# Substitutions in an antibody Fv against an HMA domain-containing protein

Target, an HMA domain-containing protein: MKLFIYGTDIDTKKKEDSIRQLFNQDNNIINVSIDLEDVDNVLRIEATDITTEADIINKVKEKGFNCMELAD

Starting Fv, numbered sequentially along each chain: VH: QVQLVQSGAEVKKPGASVKVSCKAFGYTFTDNLIHWVRQAPGQGLEWVGWIYPNDGVTRYAQKFQGRVTMTRDTSISTAYMELSRLRSDDTAVYYCARVIVGQGYALDSWGQGTMVTVSS VL: DIQMTQSPSSVSASVGDRVTIACQASQYISKDLNWYQQRPGKAPQLLIYAADSLHSGVPSRFSGSGSGTDFTLTINSLQPEDFATYYCQQTYNGFWTFGGGTKLEIK

Co-folded model of the target and the binder:
């Protein structure tokens, strides 16, 4: 199992609902959480070992959102 | 056709352990989470935990952390749940169930249930 | 922990009635809620997933609604086979929590 963490522009409940629905359809996504109150709108994804960073980033971009590495 | 077949009923004394099996048919066993859910007589459903058969990673409900162990044997498509230090309030029917992907992590296929009775 | 509260705990109704069952989450869970039917002596069966999506083979008299914290299951035109206990389940936080159940009895 892998953990993916990104800052995003997912800053509303409607946007969160959209991204959750997308990932809930993926066999390899175990859990999705978004912290809407965080300034970076942190997206956390727990996934199977075959999931890649590109898989996550591409899906988020296809919904019209951005993924970015978090600053230290 | 997806089918989950569980081991037979068990009678145990307080302080013992029980290990329930769940054999999967009709799909690739390693593709989906297997959940364990229990139901005490006349009571509601209670989530115990899940196992991912591919890599054996588990997650347990806080109430069972430290007493439950979930394992699998991929060579025979079988999941196991072991509950230790049994007490009378562990008396329940224990179900295994498969998560179906693309349907909101829903539990679409359930085993027949295994009655575990804990009594002196 | 996300707690799921169902109401009512039991309901008596007649064949043909419209019945609604409520489920409330202790925090925001988006649409990450499923509904199950359990007939006496049987394993539970999936009815509704993702708050409002009907599982394959489930009669159209069943419907779900809600988002966030407040969810409902509705049975339009109750049938004798609908005598069962109904459970909601959240899948939001990686810890699957069930509601306490609603027992539906036919008068």
């Amino acid at each position: 199992m892998k953990l993916f963490i990104y800052g995003t522009d997912i800053d509303t409940k409607k946007k969160e609902d959209s991204i959750r629905q997308l990932f809930n359809q993926d066999n390899n996504i175990i859990n999705v959480s978004i912290d809407l109150e965080d300034v970076d709108n942190v997206l956390r994804i727990e996934a199977t070992d075959i999931t890649t960073e590109a898989d996550i980033i591409n899906k988020v971009k296809e919904k019209g959102f951005n993924c970015m590495e978090l600053a230290d | 056709q997806v089918q989950l077949v569980q081991s037979g009923a068990e009678v145990k004394k307080p302080g013992a352990s029980v290990k329930v099996s769940c054999k999967a048919f009709g799909y690739t066993f390693t593709d989906n989470l297997i959940h364990w859910v229990r139901q005490a007589p006349g009571q509601g459903l209670e989530w115990v935990g899940w196992i991912y058969p591919n890599d054996g990673v588990t997650r347990y409900a806080q109430k069972f952390q430290g007493r439950v162990t979930m394992t699998r044997d991929t060579s025979i498509s079988t999941a196991y749940m072991e509950l230790s230090r049994l007490r009378s309030d562990d008396t329940a029917v224990y179900y295994c169930a498969r998560v179906i992907v693309g349907q909101g992590y829903a539990l679409d296929s359930w085993g027949q249930g295994t009655m575990v009775t804990v009594s002196s | 922990d996300i707690q799921m509260t169902q109401s009512p705990s039991s309901v008596s109704a007649s064949v043909g009635d419209r019945v609604t069952i409520a489920c409330q989450a202790s925090q925001y869970i988006s649409k990450d809620l499923n509904w199950y039917q359990q007939r006496p002596g049987k394993a539970p069966q999936l009815l509704i997933y993702a708050a409002d999506s009907l599982h394959s083979g489930v009669p159209s008299r069943f419907s779900g609604s809600g988002s966030g914290t407040d969810f409902t299951l509705t049975i339009n035109s109750l049938q004798p086979e609908d005598f069962a206990t109904y459970y909601c389940q959240q899948t939001y936080n990686g810890f699957w929590t069930f509601g306490g159940g609603t027992k539906l009895e036919i008068k």

All structures and binding outcomes were computed predictions rather than measurements.

Round 1. Of the starting design, which served as the first reference, and the light Y92F variant, the better predicted binder was the reference. In CDR-L3, Y92 had hydrogen-bonded to target E16 and packed against target R20. Phenylalanine kept the ring without the hydroxyl, and the variant could not be placed reliably on the target, suggesting that the hydrogen bond mattered.

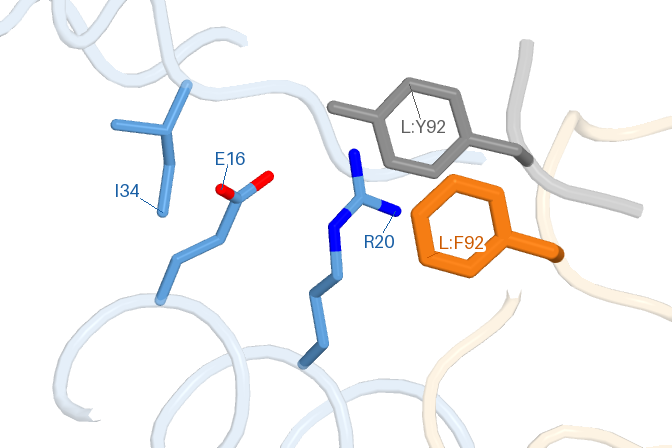
Light Y92F near target E16, R20 and I34, with the old side chain gray, the new one orange and target residues blue. Only one of the repeated predictions is pictured each time, with dashes for its possible hydrogen bonds; some don't hold up in repeat predictions, and the text doesn't count them.

Round 2. Heavy G102H was predicted to make the Fv a looser binder than the reference. This CDR-H3 glycine had formed a backbone-to-backbone hydrogen bond with target N24. Histidine yielded no dependable complex, possibly because such a close approach left little room for a side chain.

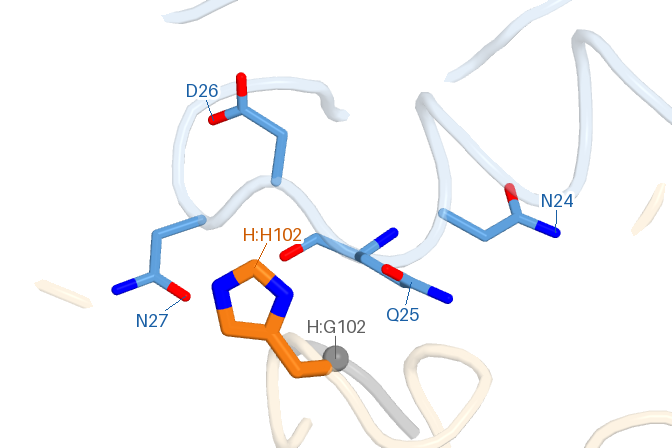
Heavy G102H, laid onto the earlier design's pose, with target N24, Q25, D26 and N27.

Round 3. For heavy R59N, predicted binding deteriorated. R59 in CDR-H2 had formed a salt bridge with target E46, which the shorter, neutral asparagine could not reproduce. Loss of that charge pair was a plausible cause, although the variant's position on the target was uncertain.

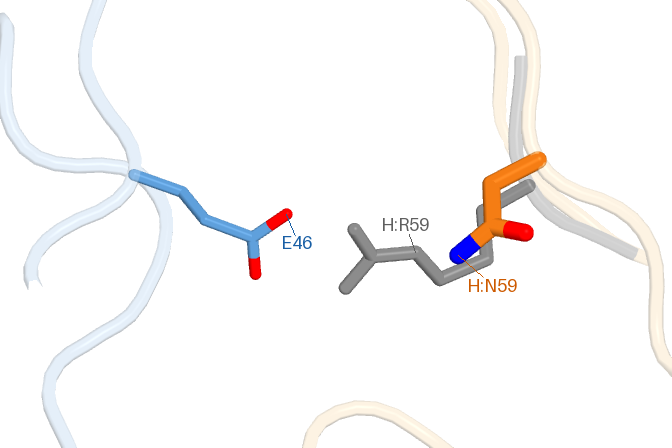
Heavy R59N, laid onto the earlier design's pose, with target E46.

Round 4. In the heavy Y105N variant, modelled binding was stronger than in the reference. The CDR-H3 tyrosine had packed against target N24, I29 and I30 and hydrogen-bonded to the I29 backbone. Asparagine bonded instead to the backbone of target I30, so a compact polar group may have suited this site better than a bulky ring. The variant became the reference.

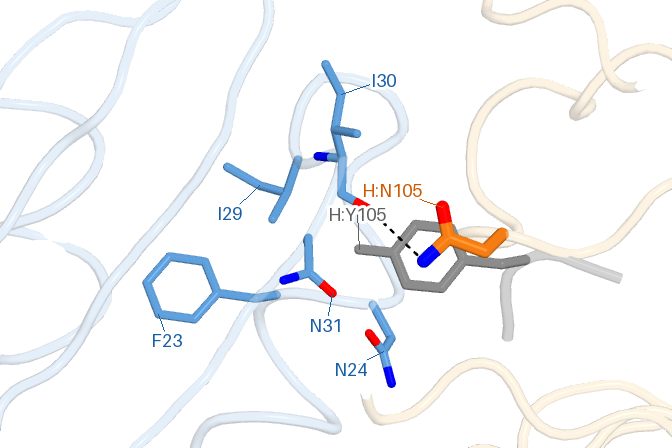
Heavy Y105N with target N24, I29 and I30.

Round 5. Against the target, the heavy G104P variant was predicted to perform better than the reference. The CDR-H3 glycine had only grazed target N24, whereas proline rested against target N24, Q25, D26 and N27, where a helix gave way to a loop. Heavy N105 also switched its hydrogen bond from the target I30 backbone to N24. Proline probably added packing surface and may have stiffened CDR-H3. The substitution was carried forward.

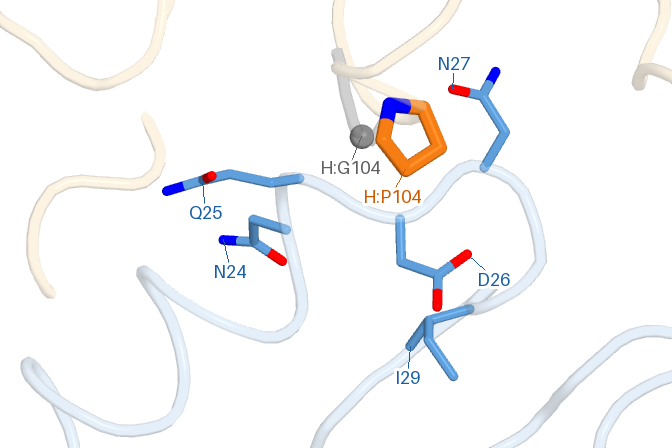
Heavy G104P with target N24, Q25, D26 and N27.

Round 6. When light Y28H was made, predicted binding went down sharply. Like tyrosine, histidine at this CDR-L1 position packed against target K13 and hydrogen-bonded to target D17, so the local contacts did not explain the drop. Elsewhere, heavy G102 lost its backbone hydrogen bond, by then made to target N27, and heavy P104 lost its packing against target Q25.

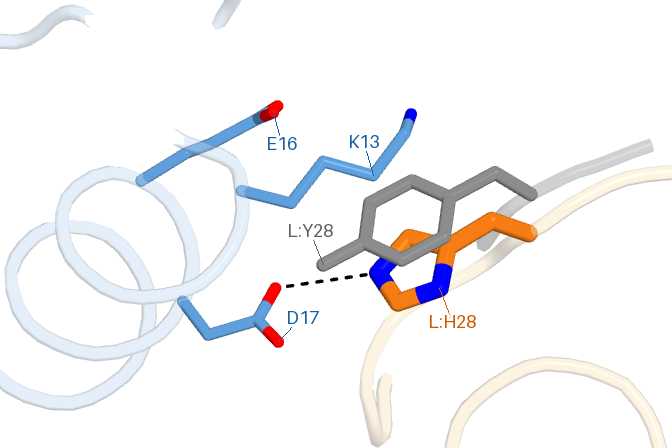
Light Y28H with target K13, E16 and D17.

Round 7. Between the reference and the light S30V variant, the reference was by far the better predicted binder. S30 in CDR-L1 had hydrogen-bonded to target D17. Valine gave no credible binding arrangement, perhaps because its branched, nonpolar side chain crowded the carboxylate while offering it no partner.

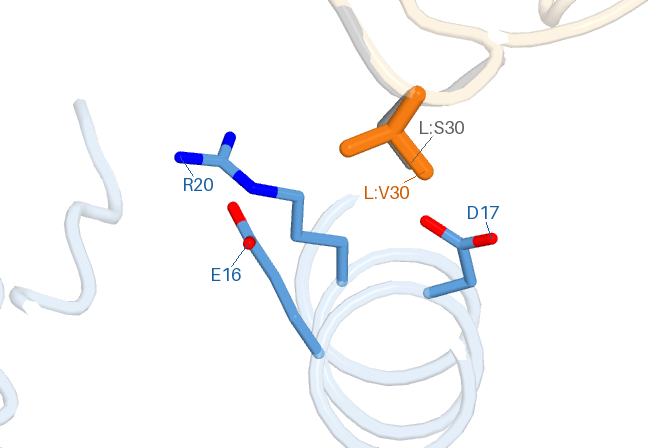
Light S30V, laid onto the earlier design's pose, with target E16, D17 and R20.

Round 8. Light G94Y was predicted to make the Fv a much looser binder than the reference. The CDR-L3 glycine had made only marginal contact with target N31, leaving little direct interaction to lose. The tyrosine variant could not be positioned with confidence; its ring may have been too large, or the loop may have needed glycine's flexibility.

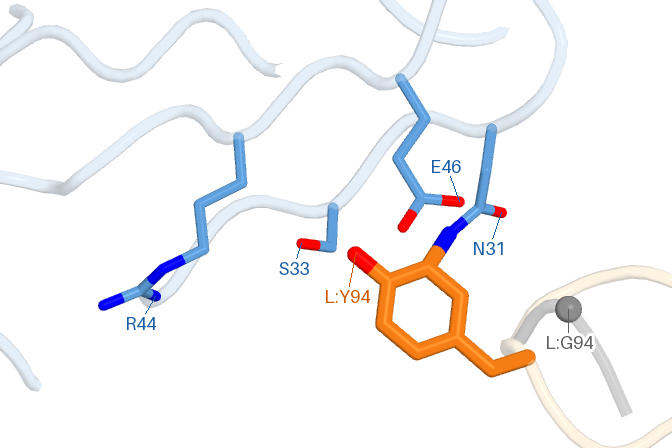
Light G94Y with target N31, S33, R44 and E46.

Round 9. With heavy D55E, computed binding improved. The CDR-H2 aspartate had hydrogen-bonded to the backbone of target M1 while lying near the like-charged target D49. Glutamate kept that bond, added another to the D49 backbone and packed against D49. The negative charges remained close, so the gain probably came from the extra reach. This variant became the reference.

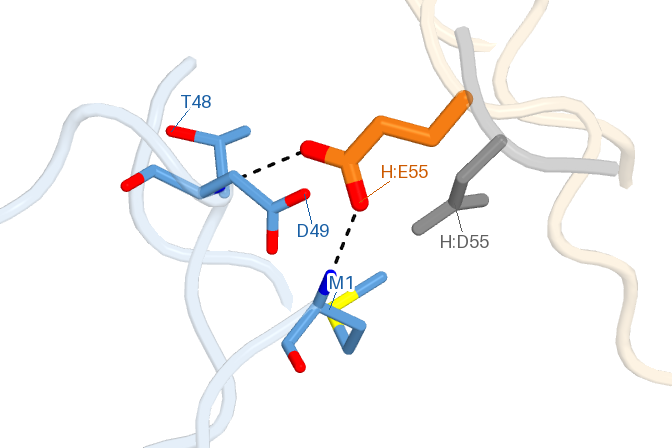
Heavy D55E with target M1, T48 and D49.

Round 10. In the heavy G102Q variant, predicted binding was weaker than in the reference. Glycine's backbone hydrogen bond to target N27 gave way to glancing contacts with target N24, Q25 and N27. Heavy I100 also lost its backbone bond to N27, suggesting that the added side chain disturbed the fit of CDR-H3.

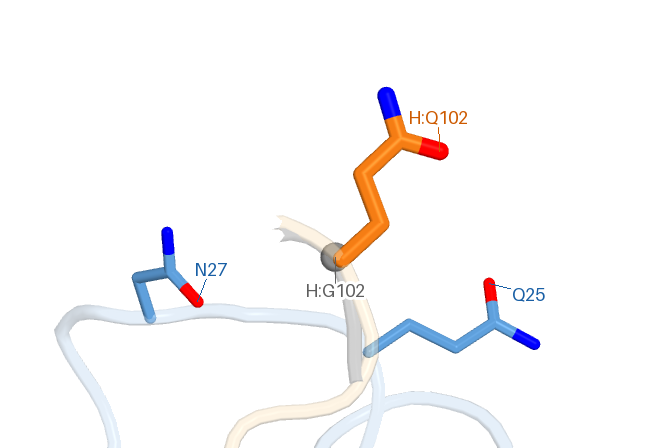
Heavy G102Q with target Q25 and N27.

Round 11. The heavy V99R variant performed about on par with the reference in the predictions. Valine in CDR-H3 had scarcely reached target N27, whereas arginine packed against it and hydrogen-bonded to its backbone. However, heavy N32 and I100 lost their bonds to N27, and heavy W50 lost its packing against target M1. Gains and losses appeared to cancel, and the reference was retained.

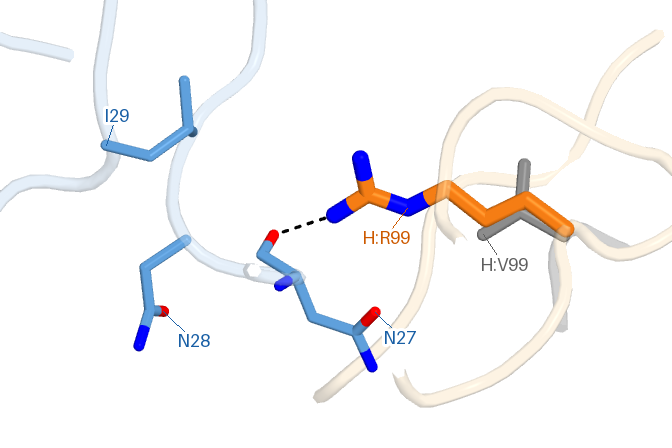
Heavy V99R with target N27, N28 and I29.

Round 12. When heavy G102P was introduced, computed binding went down. Proline only brushed target N24 through N27. The backbone bonds from heavy positions 100 and 102 to target N27 disappeared, as did the packing of heavy P104 against target Q25. Together with histidine and glutamine, this suggested that the position depended on glycine's small size or backbone freedom.

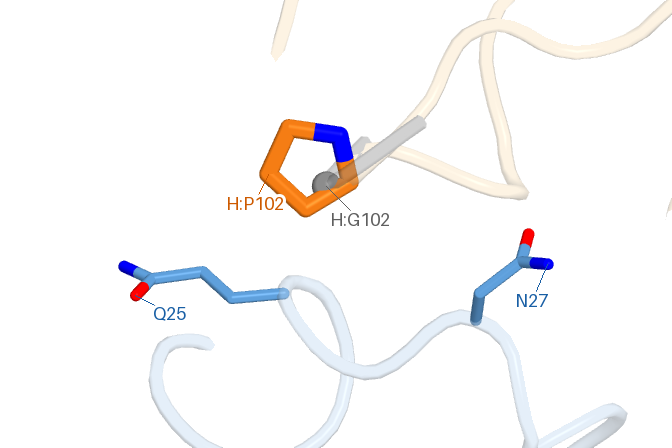
Heavy G102P with target Q25 and N27.

Round 13. Of the reference and the light S30H variant, the reference was the better predicted binder by a wide margin. No trustworthy complex emerged once the serine that bonded to target D17 was replaced. Histidine can also donate a hydrogen bond, so size or geometry probably mattered as well as polarity.

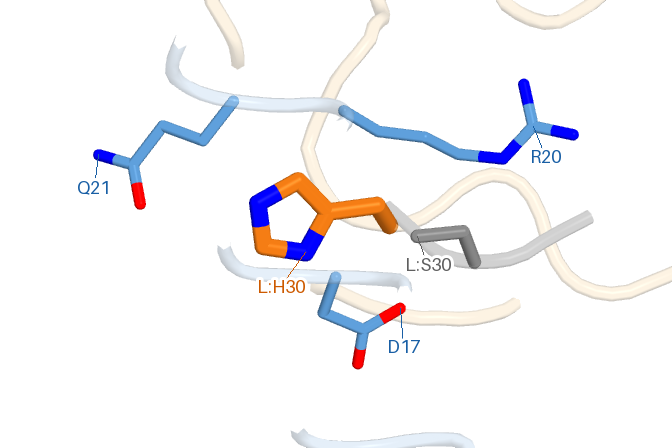
Light S30H with target D17, R20 and Q21.

Round 14. Light S30K made the Fv a far looser predicted binder than the reference. Lysine could in principle have replaced serine's hydrogen bond to target D17 with a salt bridge, but the binding mode was unresolved. As with valine and histidine, the site seemed to prefer a small hydroxyl-bearing residue.

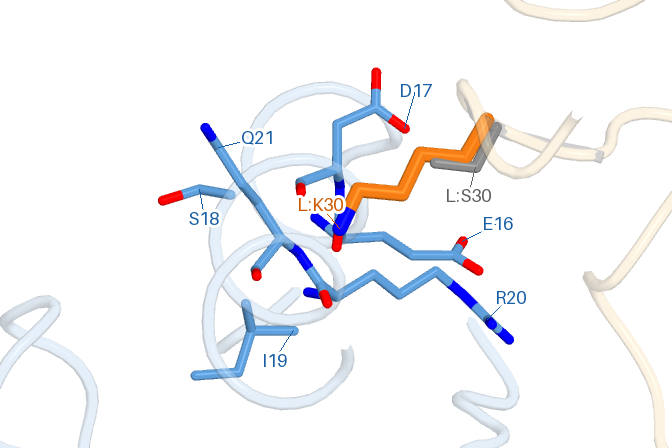
Light S30K, laid onto the earlier design's pose, with target E16 through Q21.

Round 15. For heavy E55H, predicted binding deteriorated severely. Histidine removed the like-charge pairing with target D49 and still packed against and hydrogen-bonded to that residue. However, glutamate's bonds to the target M1 and D49 backbones were lost, as was a bond from the light G94 backbone to target N31. These bonds may have outweighed any relief of repulsion.

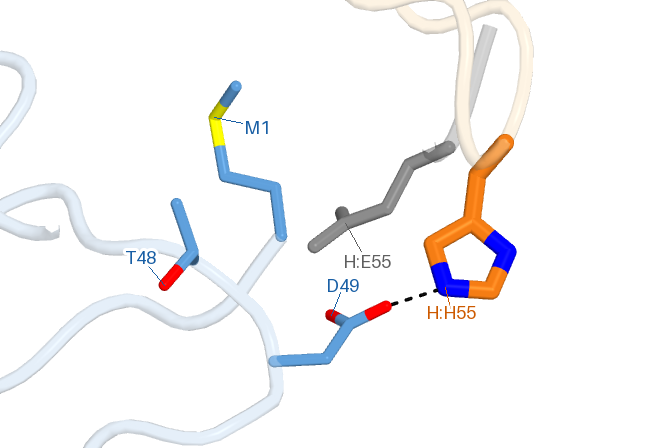
Heavy E55H with target M1, T48 and D49.

Round 16. In the light Y28T variant, modelled binding was much weaker than in the reference. Tyrosine had packed against target K13 and hydrogen-bonded to both its backbone and target D17. Threonine gave no reliable placement. Like histidine, it may have lacked tyrosine's combination of a broad ring and a far-reaching hydroxyl.

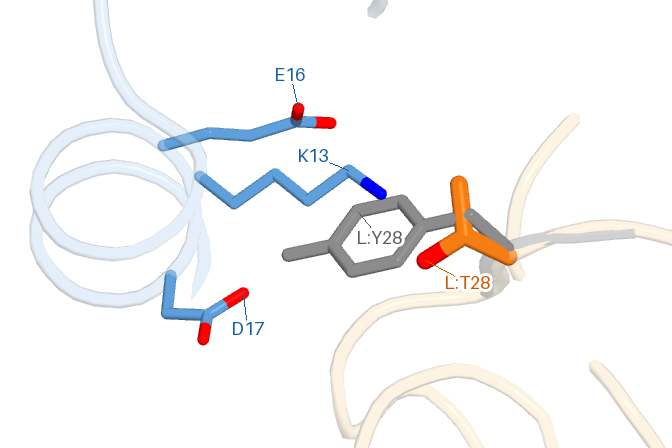
Light Y28T, laid onto the earlier design's pose, with target K13, E16 and D17.

Round 17. The heavy N32P variant was predicted to perform far worse than the reference. The CDR-H1 asparagine had hydrogen-bonded to target N27, whereas proline made no consistent target contact. Heavy I100 also lost its backbone bond to N27, and heavy P104 its packing against target N24 and Q25, suggesting that the disturbance spread into CDR-H3.

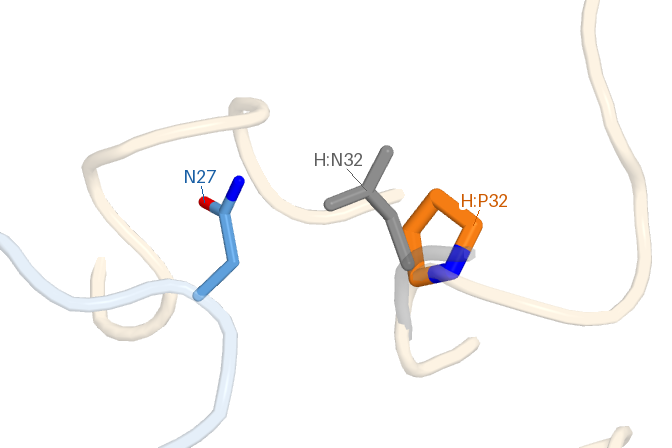
Heavy N32P with target N27.

Round 18. When light Y92F was made again, now in the updated reference, predicted binding fell steeply. Y92 had packed against target E16 and R20, hydrogen-bonded to E16, and bonded through its own backbone to R20. Phenylalanine again left the complex poorly defined, pointing to a role for the hydroxyl in both backgrounds.

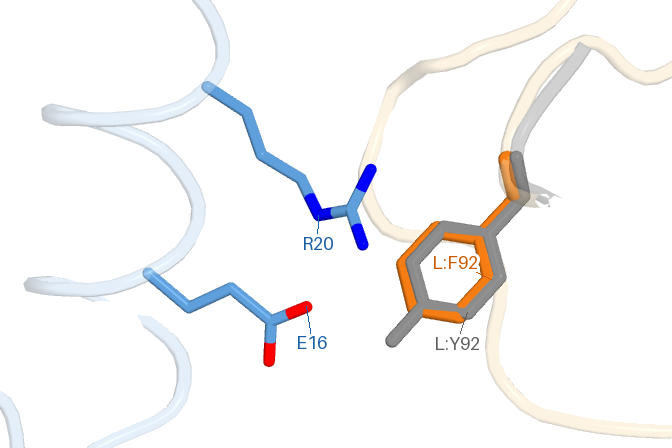
Light Y92F, laid onto the earlier design's pose, with target E16 and R20.

The best design overall carried heavy G104P + Y105N + D55E and an unchanged light chain. It was predicted to bind far better than the starting design, with moderate confidence in the modelled interface.

Final Fv: VH: QVQLVQSGAEVKKPGASVKVSCKAFGYTFTDNLIHWVRQAPGQGLEWVGWIYPNEGVTRYAQKFQGRVTMTRDTSISTAYMELSRLRSDDTAVYYCARVIVGQPNALDSWGQGTMVTVSS VL: DIQMTQSPSSVSASVGDRVTIACQASQYISKDLNWYQQRPGKAPQLLIYAADSLHSGVPSRFSGSGSGTDFTLTINSLQPEDFATYYCQQTYNGFWTFGGGTKLEIK

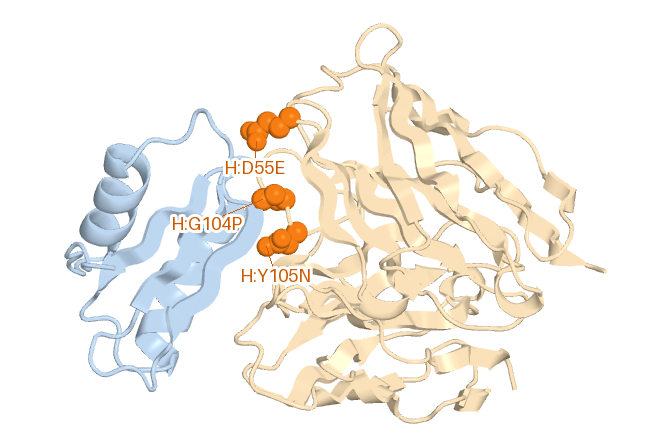
The whole final complex, with the target pale blue, the binder pale orange and the side chains of heavy D55E + G104P + Y105N as orange spheres.

Around target N24 through N27, the predictions favored a close-fitting CDR-H3, with proline at heavy 104 for packing, asparagine at 105 for a hydrogen bond to N24, and glycine at 102. Heavy N32 and the backbones of heavy I100 and G102 held target N27. In CDR-H2, they favored glutamate at heavy 55, long enough to reach the target M1 and D49 backbones, and a positive arginine at 59 opposite target E46. Heavy W50, Y52 and V57 supplied packing around target M1, I30 and T48, but were not varied.

Along the target's helical face, the predictions favored hydroxyl-bearing side chains: light Y28 and S30 for target D17, and light Y92 for target E16. Light D32, also not varied, paired with target R20. The predictions argued against removing or repositioning those hydroxyls, adding bulk at heavy G102 or light G94, placing proline at heavy 32, and trading the backbone bonds of heavy E55 for relief of charge repulsion.